Editing a nanobody against a DUF3221 domain-containing protein

The target is a DUF3221 domain-containing protein from Pontibacillus yanchengensis: MKKLIPFILVAFVLGSCGQSSNQQEGIVALKKDDVNNLTEILLIPNTSEDEISNKNAEELEDMAKEEDGAYYHFPREEYKSLKIGNKIIVNWDGSQSSSDPPLRTAEKIKVVSN

The starting nanobody, numbered sequentially along its chain: QVQLVESGGGLVQAGGSLRLSCAASGITSSIVENGWYRQAPGKERELVAGIRVLSGRTYYADSVKGRFTISRDNAKNTVYLQMNSLKPEDTAVYYCAAVALLGRLVTYWGQGTQVTVSS

Folding the sequences together gives this model.
């Protein structure tokens, strides 16, 4: 009689897939209001307010490229209290531009309490 | 509904210059980003340069930095690509793109203009 060899189900190593689909957490590094009833922010993951301080827009974009960050658009009249340095969680609709950092449309923004 | 019309392509010797234009019509107030892309035979379409309309920030592929400049005339809804110090490797069909926010982001493409750089 042959013994059944248990098939070892290798648990997938969950990589650094740090976000569910279409969600990103990070620090607001740039904010520009209102040319077309929109606000645009640059979100940089894996950083802090101190690390973005005193950096120019080019340097902040380079940080965003390295950290897989993005620009987000949302209606100007929403989230008016949002400031540079806030830590937030953004959900977006899955559409984005081909630029790097990409442009995305925010569906929901939650400010993370300190 | 955005329509894009490119112009300014052609044949040029290496080291020369060309200026591409892309005129937008339709719901142009919805445009939030413009770009220039190129596709050489047997290759995938690649980003060359982009501009965010709201901030005016520009982006370039590494292969064209310092040689190409994207700009936008907001009053004319026209985006330009100034191409200097052209190389045979820049030979491609160049496409204008516009990213519009129409409930969601939608990309519109021009039909393309041929740029040929001879040695």

All structures and changes in binding here are predictions, not measurements.

The first variant pairs R52S in CDR2 with V99L in CDR3. R52 lies against target Y71 and hydrogen-bonds to target S99 and the P101 backbone, while V99 touches target S97. Against the baseline, here the starting design, the pair is predicted to underperform badly. No reliable binding arrangement emerges. Serine may be too short or leucine too bulky, but their effects can't be separated.

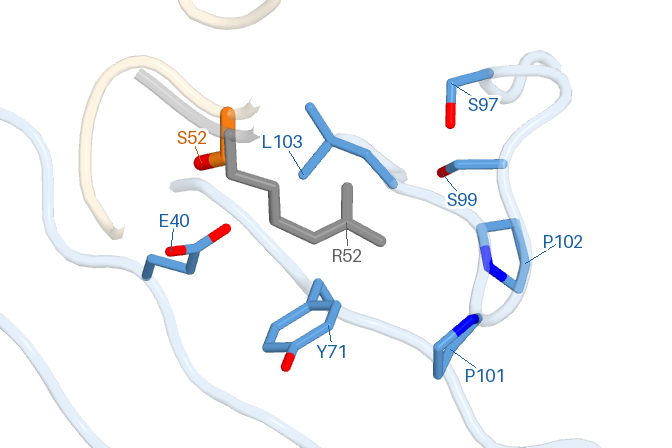
R52S near target Y71, S99 and P101, with the old side chain gray, the new one orange and target residues blue. In every panel, a dashed line is a polar contact in that particular model; the text goes by what most predictions agree on, which may be fewer bonds.

S29Q changes a CDR1 serine that only grazes target N36. Think of it as roughly neutral for predicted binding. Glutamine also just brushes N36, so its extra length apparently finds little use. The baseline keeps serine.

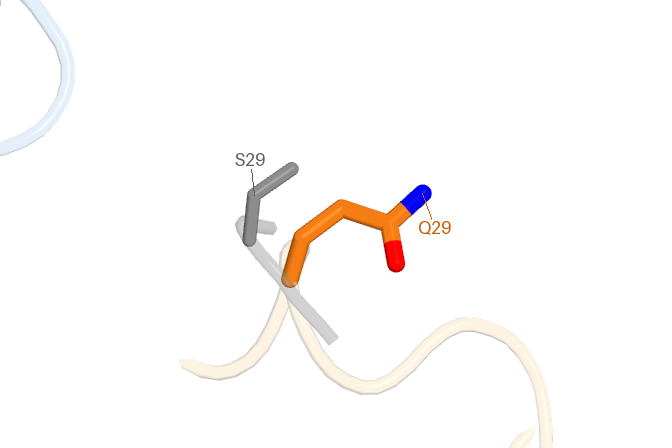
S29Q, with no target residue close enough to draw.

I31T and E33T are also in CDR1. I31 has no consistent target contact, while E33 hydrogen-bonds to target S97 and S99. This variant is predicted to bind far worse, and its placement on the target is uncertain. Losing glutamate's hydrogen bonds is a plausible cause, though I31T could contribute.

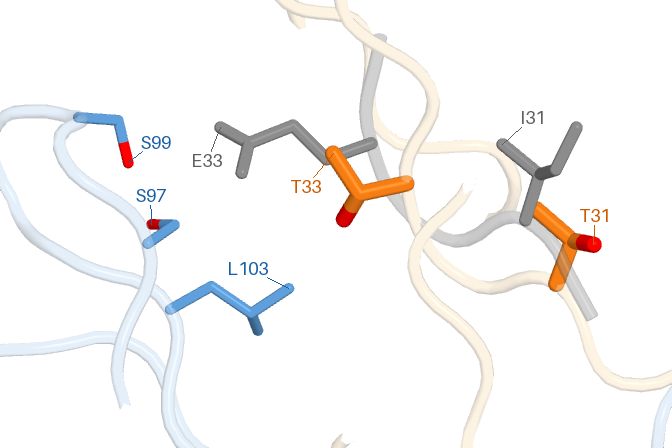
I31T and E33T, with target S97, S99 and L103.

L54I and R57N change CDR2, where L54 touches target D34 and E40, and R57 rests against the target helix at A57 and E61, forming a salt bridge with E61. The pair is predicted to roughly match the baseline and isn't kept. I54 adds contact with target K32 and L38, and N57 hydrogen-bonds to target E61 and Y71. These gains may offset the lost salt bridge.

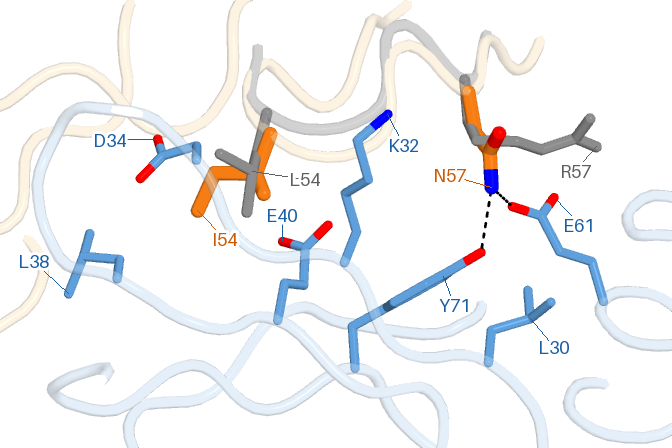
L54I and R57N, with target K32, D34, L38, E40, E61 and Y71.

E33T alone replaces the glutamate that bonds to target S97 and S99. Think of it as a large downgrade to predicted binding. Again there is no dependable pose, so this edit suffices without I31T. Threonine is shorter and uncharged, and probably can't replace a carboxylate accepting hydrogen bonds from that serine-rich loop.

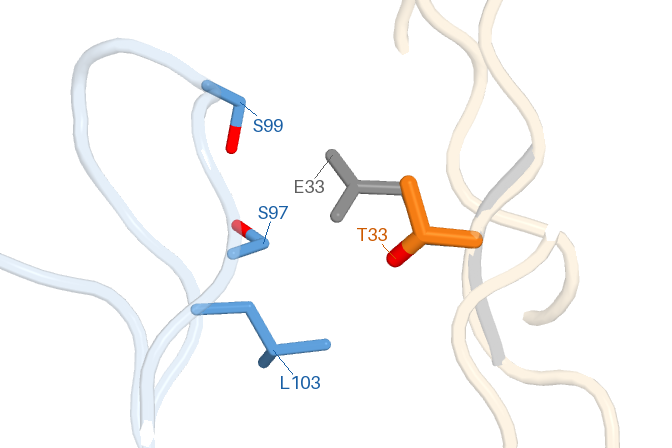
E33T laid onto the earlier design's pose, with target S97, S99 and L103.

V32L in CDR1 comes with L101Y in CDR3. V32 touches target H73 and L103, and L101 touches target L38 and T105. The variant is predicted to bind better and becomes the baseline. L32 keeps the same partners, while Y101 trades L38 for H73 and retains T105. Binder L105 loses its backbone hydrogen bond to target S95. Larger side chains may cover the strand surface around H73 more fully, but neither edit can take sole credit.

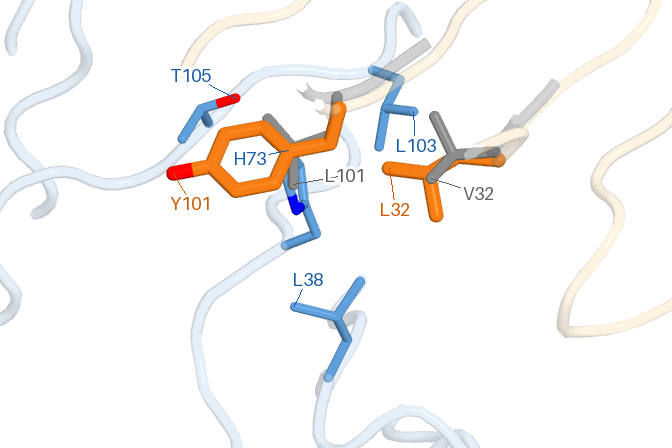
V32L and L101Y, with target L38, H73, L103 and T105.

Y59Q replaces a CDR2 tyrosine resting on target S99. In the prediction it outperforms the baseline, so it is carried forward. Q59 hydrogen-bonds to the target D100 backbone, and binder L105 regains its bond to S95, although binder R52 loses its bond to S99. A flexible amide may suit this polar loop better than a ring.

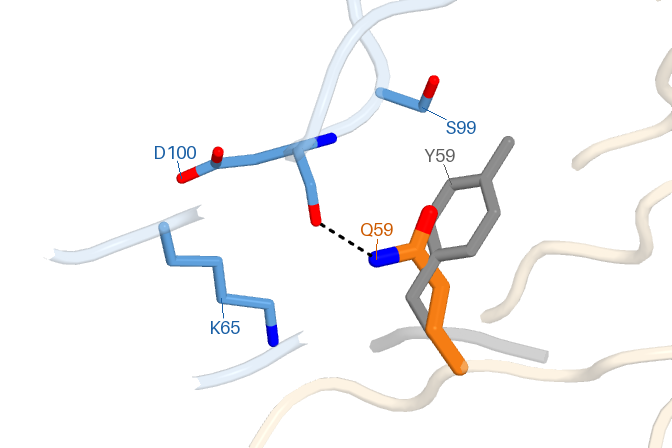
Y59Q, with target K65, S99 and D100.

L105S changes a CDR3 leucine that nestles among target S95, Q96, L103 and R104, with its backbone bonded to S95. Think of this as a severe downgrade to modelled binding. The complex no longer takes a well-defined shape. Serine could still offer the backbone bond, so the likely loss is leucine's nonpolar bulk.

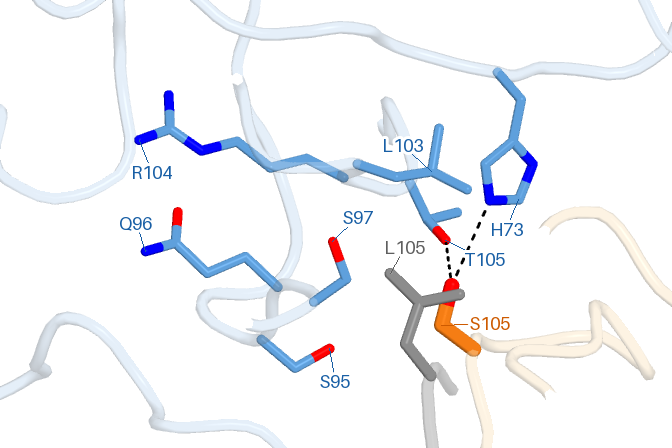
L105S, with target S95, Q96, L103 and R104.

Y101T replaces the binder tyrosine lying on target H73 and T105. The variant is predicted to bind worse. Threonine touches H73 but no longer T105, suggesting that this position needs enough size to span both. Tyrosine stays.

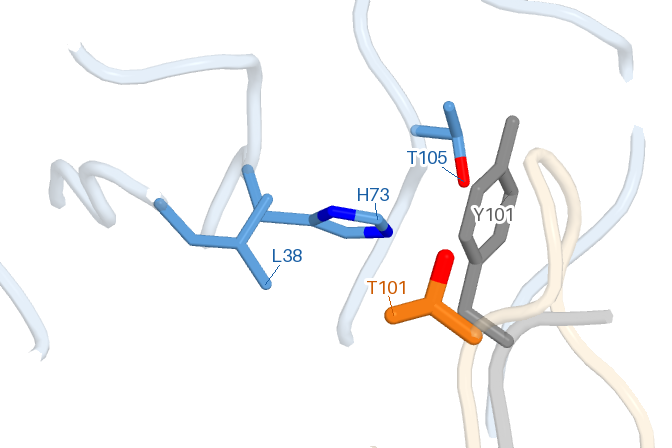
Y101T, with target L38, H73 and T105.

R52I changes an arginine that now forms a salt bridge with target E61, contacts Y71 and bonds to the P101 backbone. It is predicted to fall far short of the baseline. Isoleucine retains only Y71, and elsewhere binder Y101 leaves H73 and binder L105 loses its S95 bond. It seems to give up arginine's polar contacts without adding packing in return.

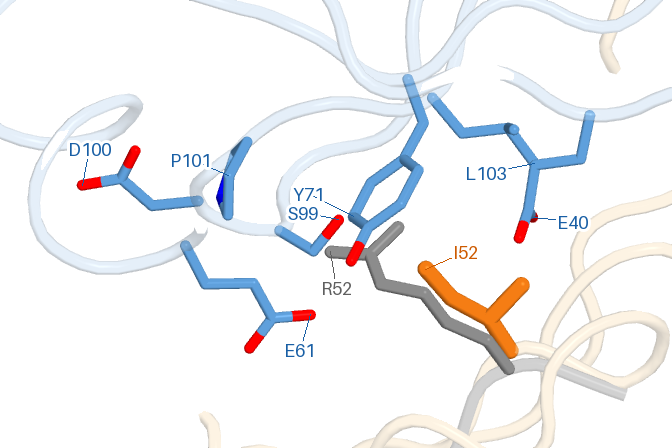
R52I, with target E61, Y71 and P101.

V99L returns with L105H. Binder V99 touches target S97, and L105 occupies the site formed by target S95, Q96, L103 and R104. Count the pair as a major downgrade to predicted binding, with no trustworthy pose. Histidine's polar ring may fit leucine's site poorly, but V99L has now appeared in both of its pairings without a clear pose and is also suspect.

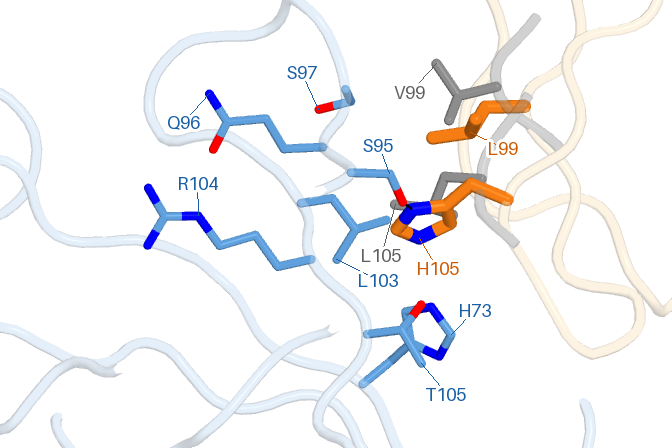
V99L and L105H, with target S95, Q96, S97, L103 and R104.

R104L and L105Y alter neighbours in CDR3. Binder R104 only skims target D93 and S95, while L105 sits between the target's S95 loop and L103 strand. This variant is expected to bind much worse. L104 hardly reaches S95. Y105 keeps leucine's contacts and adds target S97 and hydrogen bonds to target R104 and T105. However, binder L32 loses target L103, E33 loses its S97 bond and Q59 its D100 bond. The larger ring may be shifting the whole interface, though R104L could share the blame.

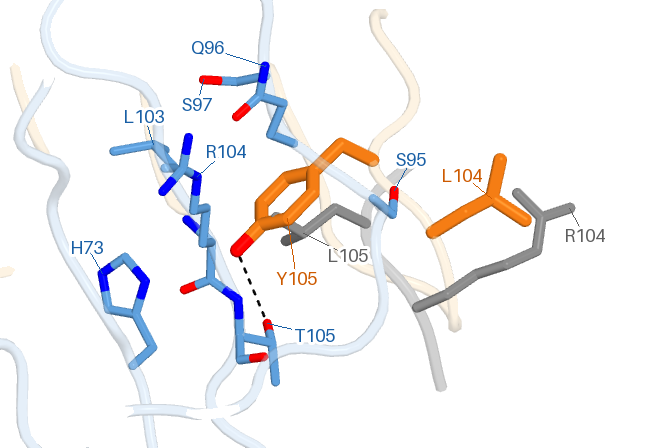
R104L and L105Y, with target S95, Q96, S97, L103, R104 and T105.

R57K swaps the binder arginine that touches target A57 and pairs with E61. It is predicted to underperform the baseline by a wide margin. Lysine keeps the salt bridge but loses A57, and binder R52 loses its own bridge to E61. Positive charge alone seems insufficient. Since the earlier variant with asparagine here held level, the contacts don't fully explain so large a drop.

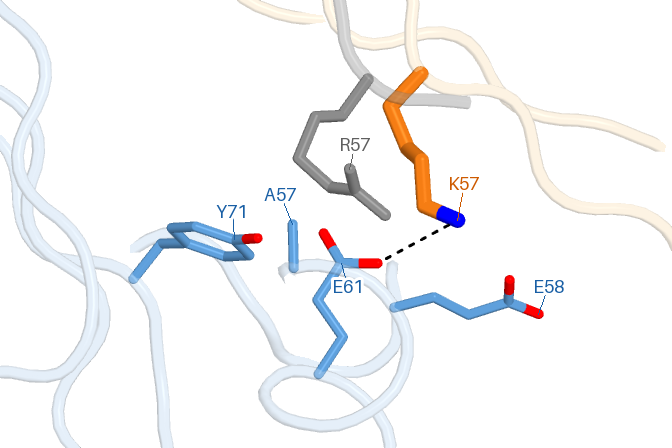
R57K, with target A57, E58, E61 and Y71.

L54V and R57T revisit the binder leucine on target D34 and E40 and the arginine on target A57 and E61. Think of them as a downgrade to predicted binding. V54 keeps its partners and adds target L38, whereas T57 makes only glancing contact with E61 and Y71. The weakened link to the helix is the likelier cause, though it isn't isolated.

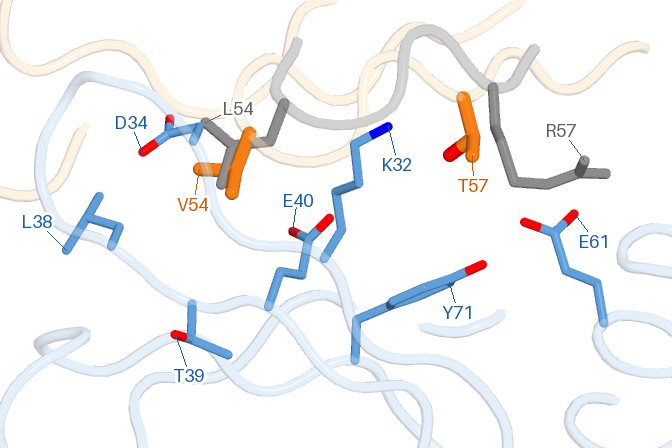
L54V and R57T, with target D34, L38, E40, E61 and Y71.

R52L is paired with L54V. Binder R52 engages target E61, Y71 and P101, and L54 touches D34 and E40. The variant is predicted to bind better and takes over as the baseline. L52 packs against target E40, Y71 and L103, and V54 against K32, D34, L38 and E40. Binder S55 gains a hydrogen bond to E40, and framework L47 meets target S99. Closer packing on the strands apparently outweighs arginine's lost polar contacts. Leucine branches farther from the backbone than isoleucine, which may explain the contrast with R52I, but L54V could be essential to the fit.

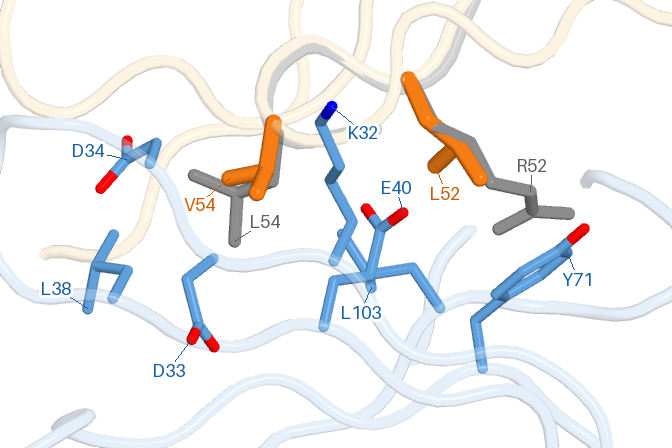
R52L and L54V, the old binder laid onto the new pose, with target K32, D34, L38, E40, Y71 and L103.

L105I and Y108N change CDR3, where L105 contacts target S95, Q96, L103 and R104, and Y108 has no lasting target contact. The pair is predicted to trail the baseline by a long way. I105 keeps the backbone bond but trades target L103 for S97, while N108 stays clear of the target. Binder E33 also loses its S97 bond, and L52 its E40 contact. Isoleucine's shape may unsettle the fit, although Y108N could affect how the loop is held.

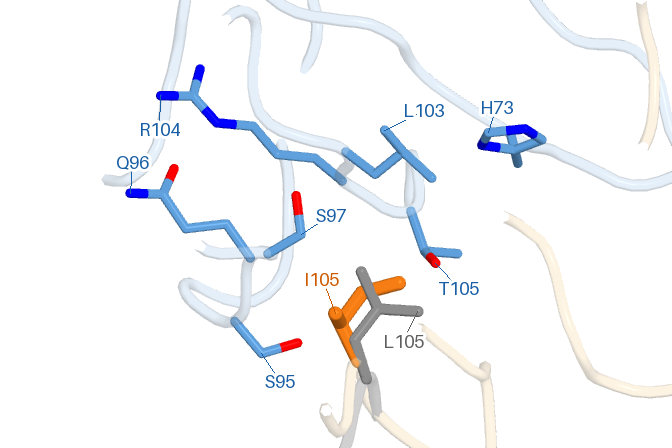
L105I, with target S95, Q96, S97, L103 and R104.

The best design overall carries V32L, R52L, L54V, Y59Q and L101Y. It has a confidently modelled interface and is predicted to bind far better than the start: QVQLVESGGGLVQAGGSLRLSCAASGITSSILENGWYRQAPGKERELVAGILVVSGRTQYADSVKGRFTISRDNAKNTVYLQMNSLKPEDTAVYYCAAVAYLGRLVTYWGQGTQVTVSS

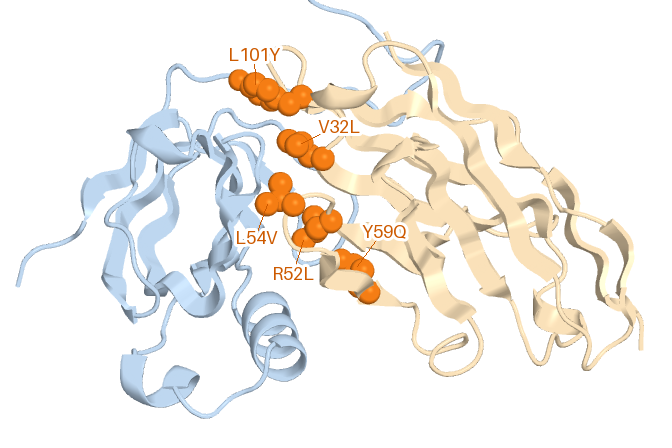
The final complex, target pale blue and binder pale orange, with side chains that differ from the start as orange spheres.

The predictions favor well-fitted packing on this target's strands, with polar contacts to its loop and helix. On the binder, that means L32 and a large residue such as Y101 around target H73, and L52 together with V54 across the surface around target E40 and Y71. Leucine at 105 is preferred over every alternative tried, though only serine was tested alone.

For the polar contacts, they favor E33 bonding to target S97 and S99, and R57 pairing with target E61. Glutamine is preferred to tyrosine at binder 59, although its D100 bond isn't among the final design's contacts. They argue against shortening binder 33 or 101 to threonine and, less certainly, against enlarging V99. Swaps that look conservative deserve caution too, as does trusting extra local contacts when others are lost across the interface.